Interviewer: A phenylalanine sits on a helix of our target, a DUF3775 domain-containing protein from a Candidatus Melainabacteria bacterium, with methionines nearby and charged residues around them.

The target sequence is: MSVLKLTKTLDAEIVLEIIKLSDQSRNTERLMFQKLMTNQTQADAESPKRSLIDVLNSMSDEQVIELTALMWLGRGDYANETVKDAYLDALEVARKAFKREEVGYLVDKPLKAYLLKAMEFEADGAL

The starting nanobody is: QVQLQESGGGSVQPGGSLTLSCAASGYISGIRAMGWFRQAPGKENEGVAAIYIGDGSTTYADSVKGRFTISRDNAKDTVYLRMNSLKPEDTAIYYCASLSRTYDGYDYYVYWGQGTQVTVSS

The predicted pose of the binder on its target:
């Protein structure tokens, strides 16, 4: 069972769902442009049951702030002696800069890579 | 809104080279993919090359593989199509296109440039 202790309002289940939806969104984008490239008109009718943007818009402000900080931690933007202190540095910046429009920023990021890396840092106890 | 401006078209002898550029402006953070398309007289518009913003992967039409290279300038919102070993069959109007997410994040739209002529003299 994956446990996420760094965050107070995000749990691992929500983060893993976001990773899945982000990956699906990128695949959909590739398929859409690939169909344009090959002049295919038949669209793939299968869409995610819940889009990434719907999930992000449903999250509380604190959940979005924590997700942003977690993503930045995984991206490597913050250095510190401990993973927890690096996360807390990212969290402080995310809170100060927070606007609800940041959901659009997150939607466009490679969330799978960064969030998986952040979870790896927490599990390893090392940056 | 995304605006796309092509440049670099012109006339060249068979076997020659040209590089096309496409500069994006406006809502560029929403761009998910960019690509080049071409339309020769009497033919359907066809995809030539694409680059996917998320992972930087590229795809090419079979007719241009090994001759054309799409690339992106990470510091600028510009994609390039380097065309080598040009053939008369490559003569066409070349269009830049982007797959772009709408401002609200719920939809996608394809934006097109106005085109640049490439002529390979026979």

How do they meet?

Designer: The nanobody's A33, F37, A50, Y52 and L99 gather around that phenylalanine, target F33, while its charged residues pair with target E29, R30 and D108. Numbering runs sequentially along each chain, and every replacement is in the nanobody. All structures are computed, and every verdict on binding comes from a prediction of the interface, not a measurement.

Interviewer: Take M34F in CDR1 with D104L in CDR3. The old residues only graze target F33 and I53, respectively.

Designer: This variant is less likely to bind, by the model. No reliable pose emerges, so contacts cannot explain the result or assign it to either replacement.

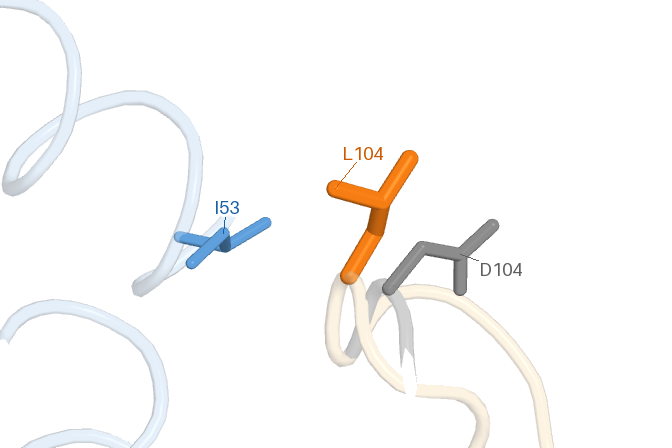
D104L is shown near target I53, with the old side chain gray, the new one orange and target residues blue. Dashes in these pictures mark polar contacts in a single prediction; some don't hold up in repeat predictions, and the text doesn't count them.

Interviewer: What about A50M with D55E, in CDR2? A50 rests against target F33 and M37, and D55 forms a salt bridge with target R30.

Designer: The predicted chance of binding holds steady. M50 keeps the same partners and E55 bridges to both target R26 and R30, but packing lost elsewhere may offset that. The start remains the running best.

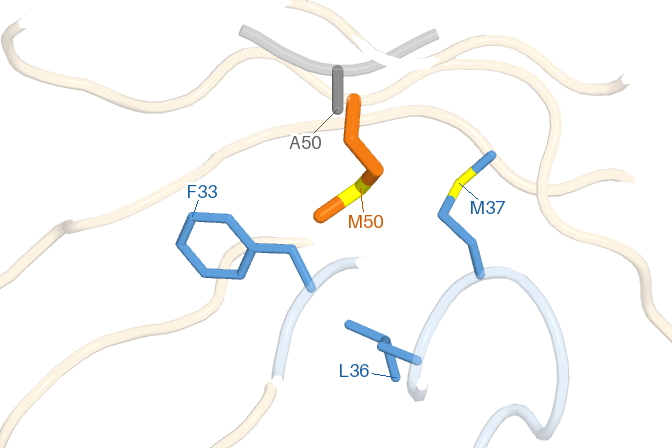
A50M is shown with target F33, L36 and M37.

Interviewer: And G54F? This CDR2 glycine hardly reaches target R26.

Designer: By the model, it is more likely to bind, and it becomes the running best. The ring lies against target R26 and P110, probably covering surface that glycine leaves bare. Nanobody Y27 also gains a hydrogen bond to target D108.

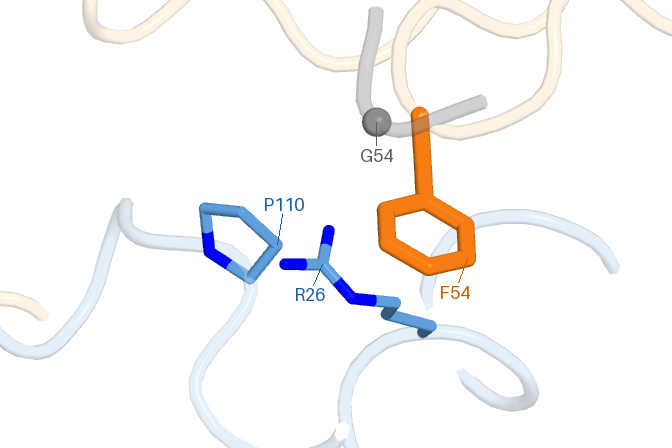
G54F is shown with target R26 and P110.

Interviewer: Y103K replaces a CDR3 tyrosine that brushes target E101 and G104.

Designer: The model sees no real difference, so it is not kept. The lysine only skims target G104, suggesting a peripheral position.

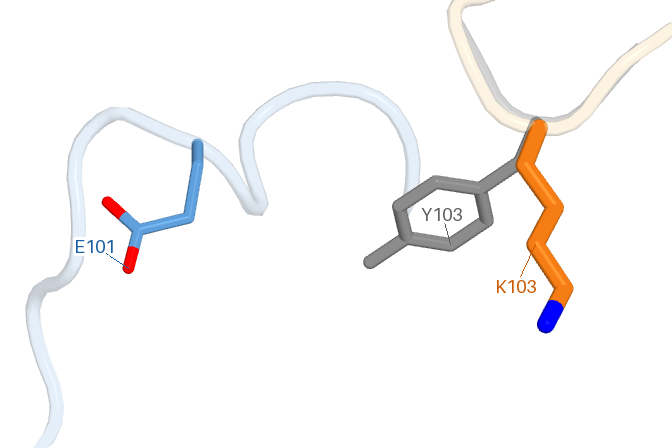
Y103K is shown with target E101.

Interviewer: How does F54L fare, given the ring's contacts with target R26 and P110?

Designer: It is about as likely to bind, by the model. Leucine keeps R26 and loses P110, so hydrophobic bulk against R26 may be enough. F54 stays.

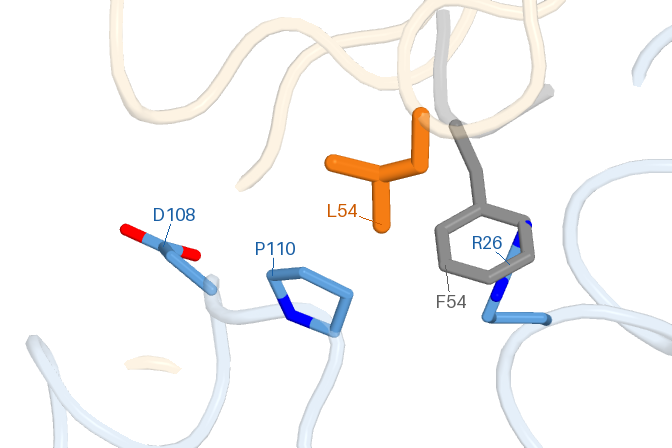
F54L is shown with target R26, D108 and P110.

Interviewer: Consider A50P with L99N. A50 touches target F33 and M37, and L99, in CDR3, touches target E29, M32 and F33.

Designer: Binding becomes less likely, by the model. P50 retains both contacts, while N99 keeps only F33. A polar amide may suit this greasy patch poorly, but proline could also strain the backbone.

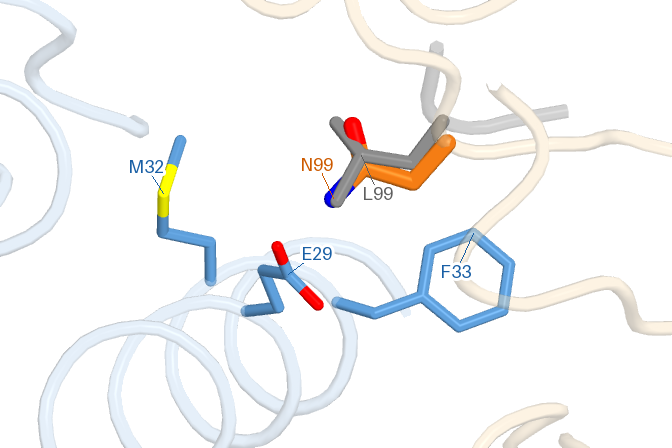
L99N is shown with target E29, M32 and F33.

Interviewer: S29N changes a CDR1 serine in faint contact with target D108.

Designer: The prediction hardly moves. Asparagine's contact is just as faint, and the running best stands.

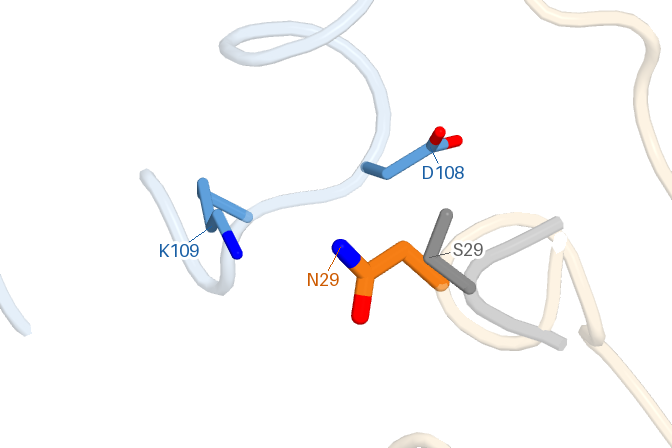
S29N is shown with target D108 and K109.

Interviewer: What happens with R101W? This CDR3 arginine leans on target V107 and forms a salt bridge with target D108.

Designer: The model makes it far less likely to bind. Tryptophan settles against target K49 instead, and nanobody Y27 and F54 lose their contacts with target D108 and P110. The charge pair probably anchors this side of the interface.

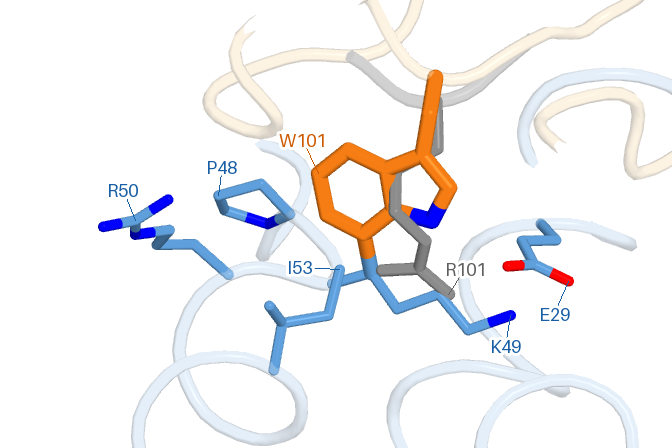
R101W is shown with target E29, P48, K49, R50 and I53, the old binder laid onto the new pose.

Interviewer: And R101P, replacing the same arginine?

Designer: That variant is also far less likely to bind, by the model, and has no dependable pose. Proline may distort the loop, but both replacements remove the positive charge facing target D108.

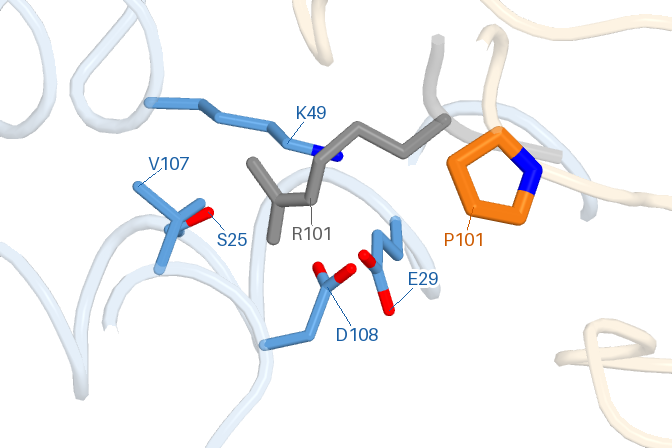
R101P is shown with target S25, E29, K49, V107 and D108.

Interviewer: Y106L alters a CDR3 tyrosine that lies on target I53 and hydrogen-bonds to target D54 and N57.

Designer: Its predicted chance of binding falls. Leucine preserves the I53 contact but cannot make those hydrogen bonds, so the tyrosine hydroxyl likely matters.

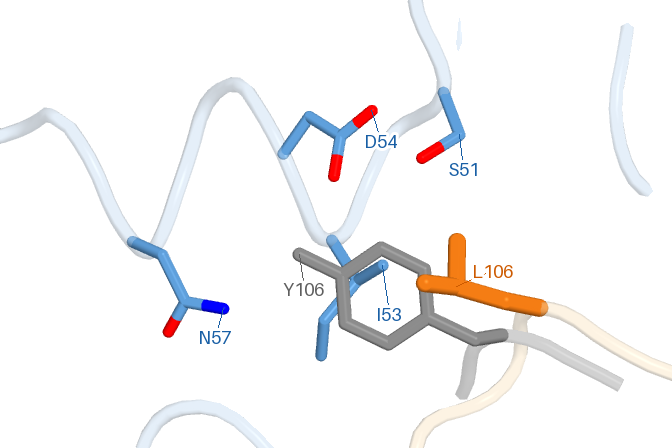
Y106L is shown with target S51, I53, D54 and N57.

Interviewer: What of R32L? This CDR1 arginine packs against target E29 and forms a salt bridge with it, but sits near the like-charged target R26.

Designer: It is less likely to bind, by the model. Leucine still touches E29, but the bridge goes and the pose shifts. Here the attraction seems to outweigh the repulsion.

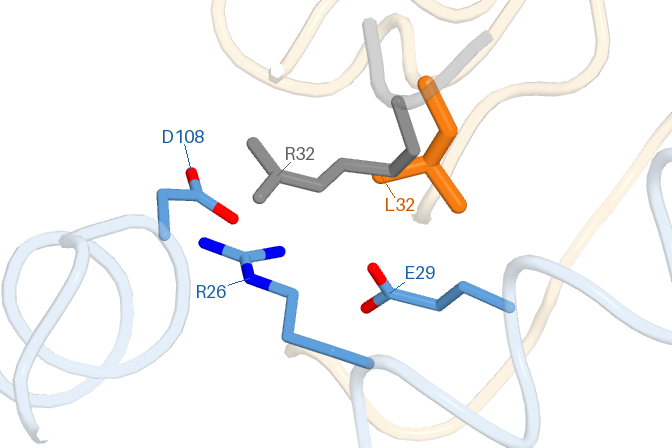
R32L is shown with target R26, E29 and D108.

Interviewer: R32N puts a polar side chain in that arginine's place.

Designer: Again the model finds binding less likely. Asparagine hydrogen-bonds to target E29, apparently an incomplete substitute in this setting. As with leucine, nanobody Y27 loses target D108 and nanobody F37 loses target F33.

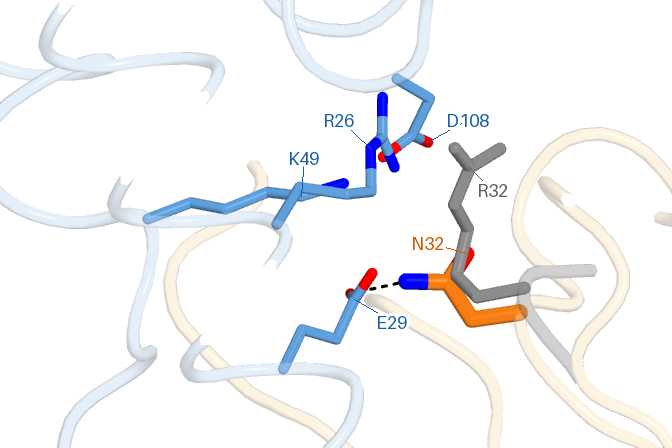
R32N is shown with target R26, E29, K49 and D108.

Interviewer: L99V shortens the leucine lying against target E29, M32 and F33.

Designer: The variant comes out less likely to bind, by the model. The pose moves, and valine meets target L36 instead. Since valine is also hydrophobic, reach and shape probably count here.

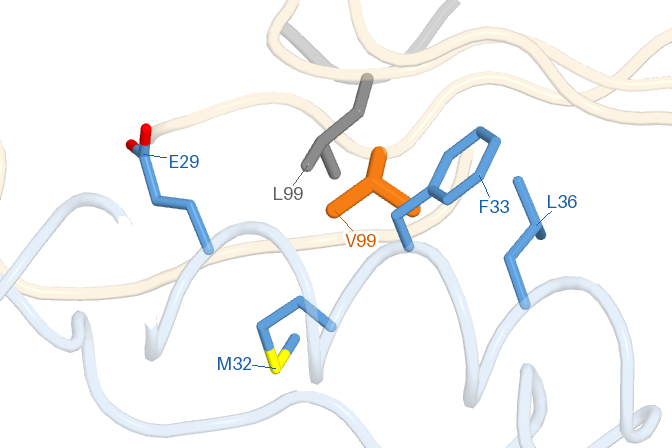
L99V is shown with target E29, M32, F33 and L36.

Interviewer: Take T59I in CDR2 with Y109H in CDR3. Neither old residue has a lasting target contact.

Designer: Together they make binding more likely, by the model, and become the running best. In a shifted pose, I59 meets target F33, Q34 and M37, H109 meets target D44, and nanobody Y52 hydrogen-bonds to target E29. The added contacts may explain the gain, though neither replacement can be credited alone.

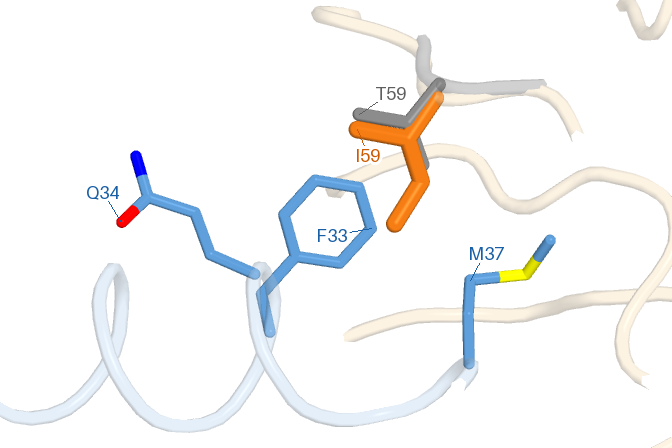
T59I is shown with target F33, Q34 and M37, the old binder laid onto the new pose.

Interviewer: D55Q replaces the aspartate paired with target R30.

Designer: The predicted likelihood of binding drops sharply. Glutamine hydrogen-bonds to R30 but has no charge, and nanobody Y106 and L108's predecessor position, Y108, lose backbone bonds to target S47 and A45. Since the variant with glutamate holds level, negative charge is probably what counts.

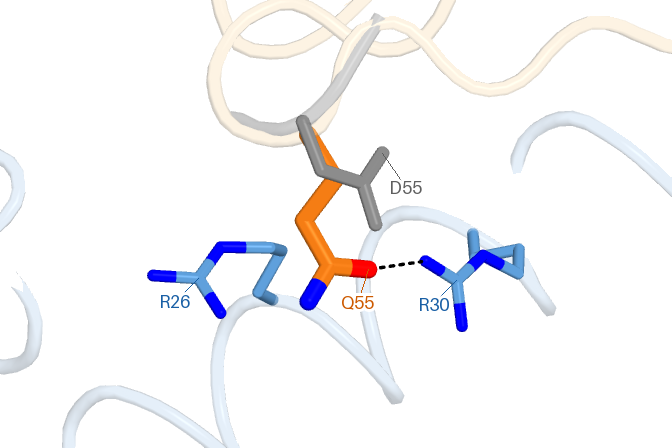
D55Q is shown with target R26 and R30, the old binder laid onto the new pose.

Interviewer: What about R32Y, D107Q and Y108L together? R32 now bridges to target E29 and D108, near the positive R26 and K49. In CDR3, D107 grazes target A45, E46 and S47. Y108 hydrogen-bonds to target E29, packs against E29, M32, S47 and P48, and shares a backbone bond with A45.

Designer: This variant is more likely to bind, by the model, and takes over as the running best. Y32 rests on target E29, and Q107 stays marginal. L108 fits against target M32, A45, S47 and P48, keeping the backbone bond. Relief of charge repulsion or a better fit at that loop could help, but the contributions cannot be separated. Evidently arginine at position 32 is dispensable in this combination.

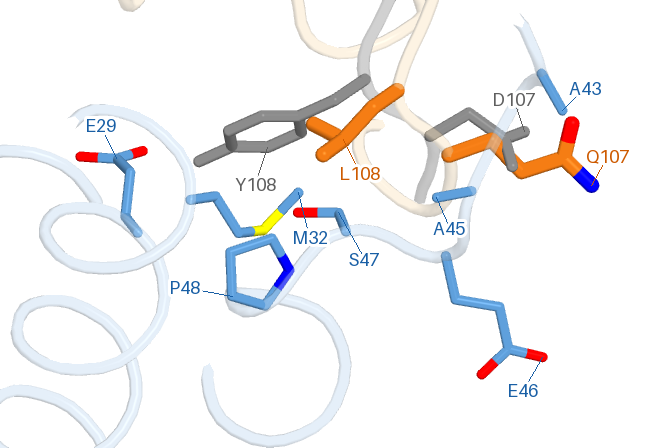
Y108L and D107Q are shown with target E29, M32, A43, A45, E46, S47 and P48.

Interviewer: And I59T, restoring threonine where isoleucine touches target F33 and M37?

Designer: The model rates binding about equally likely. Threonine makes the same contacts, so isoleucine seems unnecessary in this pose, though the running best retains it.

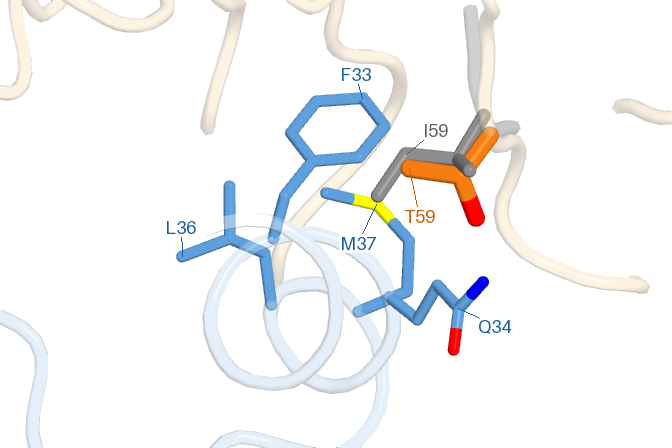
I59T is shown with target F33, Q34, L36 and M37.

Interviewer: Which design is best overall?

Designer: The one carrying R32Y, G54F, T59I, D107Q, Y108L and Y109H. By the model, it is far more likely to bind than the start, with moderate confidence in its interface.

Its sequence is: QVQLQESGGGSVQPGGSLTLSCAASGYISGIYAMGWFRQAPGKENEGVAAIYIFDGSTIYADSVKGRFTISRDNAKDTVYLRMNSLKPEDTAIYYCASLSRTYDGYQLHVYWGQGTQVTVSS

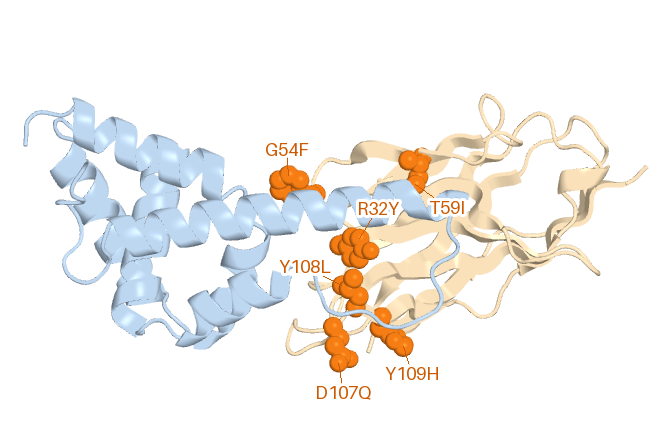
The final complex is shown with the target pale blue, the binder pale orange and side chains differing from the start as orange spheres.

Interviewer: What does this target want from a binder?

Designer: The predictions favor covering target F33, L36 and M37 with nanobody A33, A50, Y52, a leucine at 99 and isoleucine or threonine at 59, and placing hydrophobic bulk at 54 against target R26. Around that core, they favor arginine at 101 for target D108 and tyrosine at 106 for target D54 and N57. They also favor an acid at 55 near target R30, although that bridge is not among the final pose's contacts. Nanobody Y106, L108 and H109 hold the target loop from D44 to P48, largely through hydrogen bonds.

The predictions argue against removing the charge at 55 or 101, shortening L99, or swapping Y106 for leucine. Replacing R32 fares poorly alone with leucine or asparagine, and is favored only as tyrosine alongside Q107 and L108.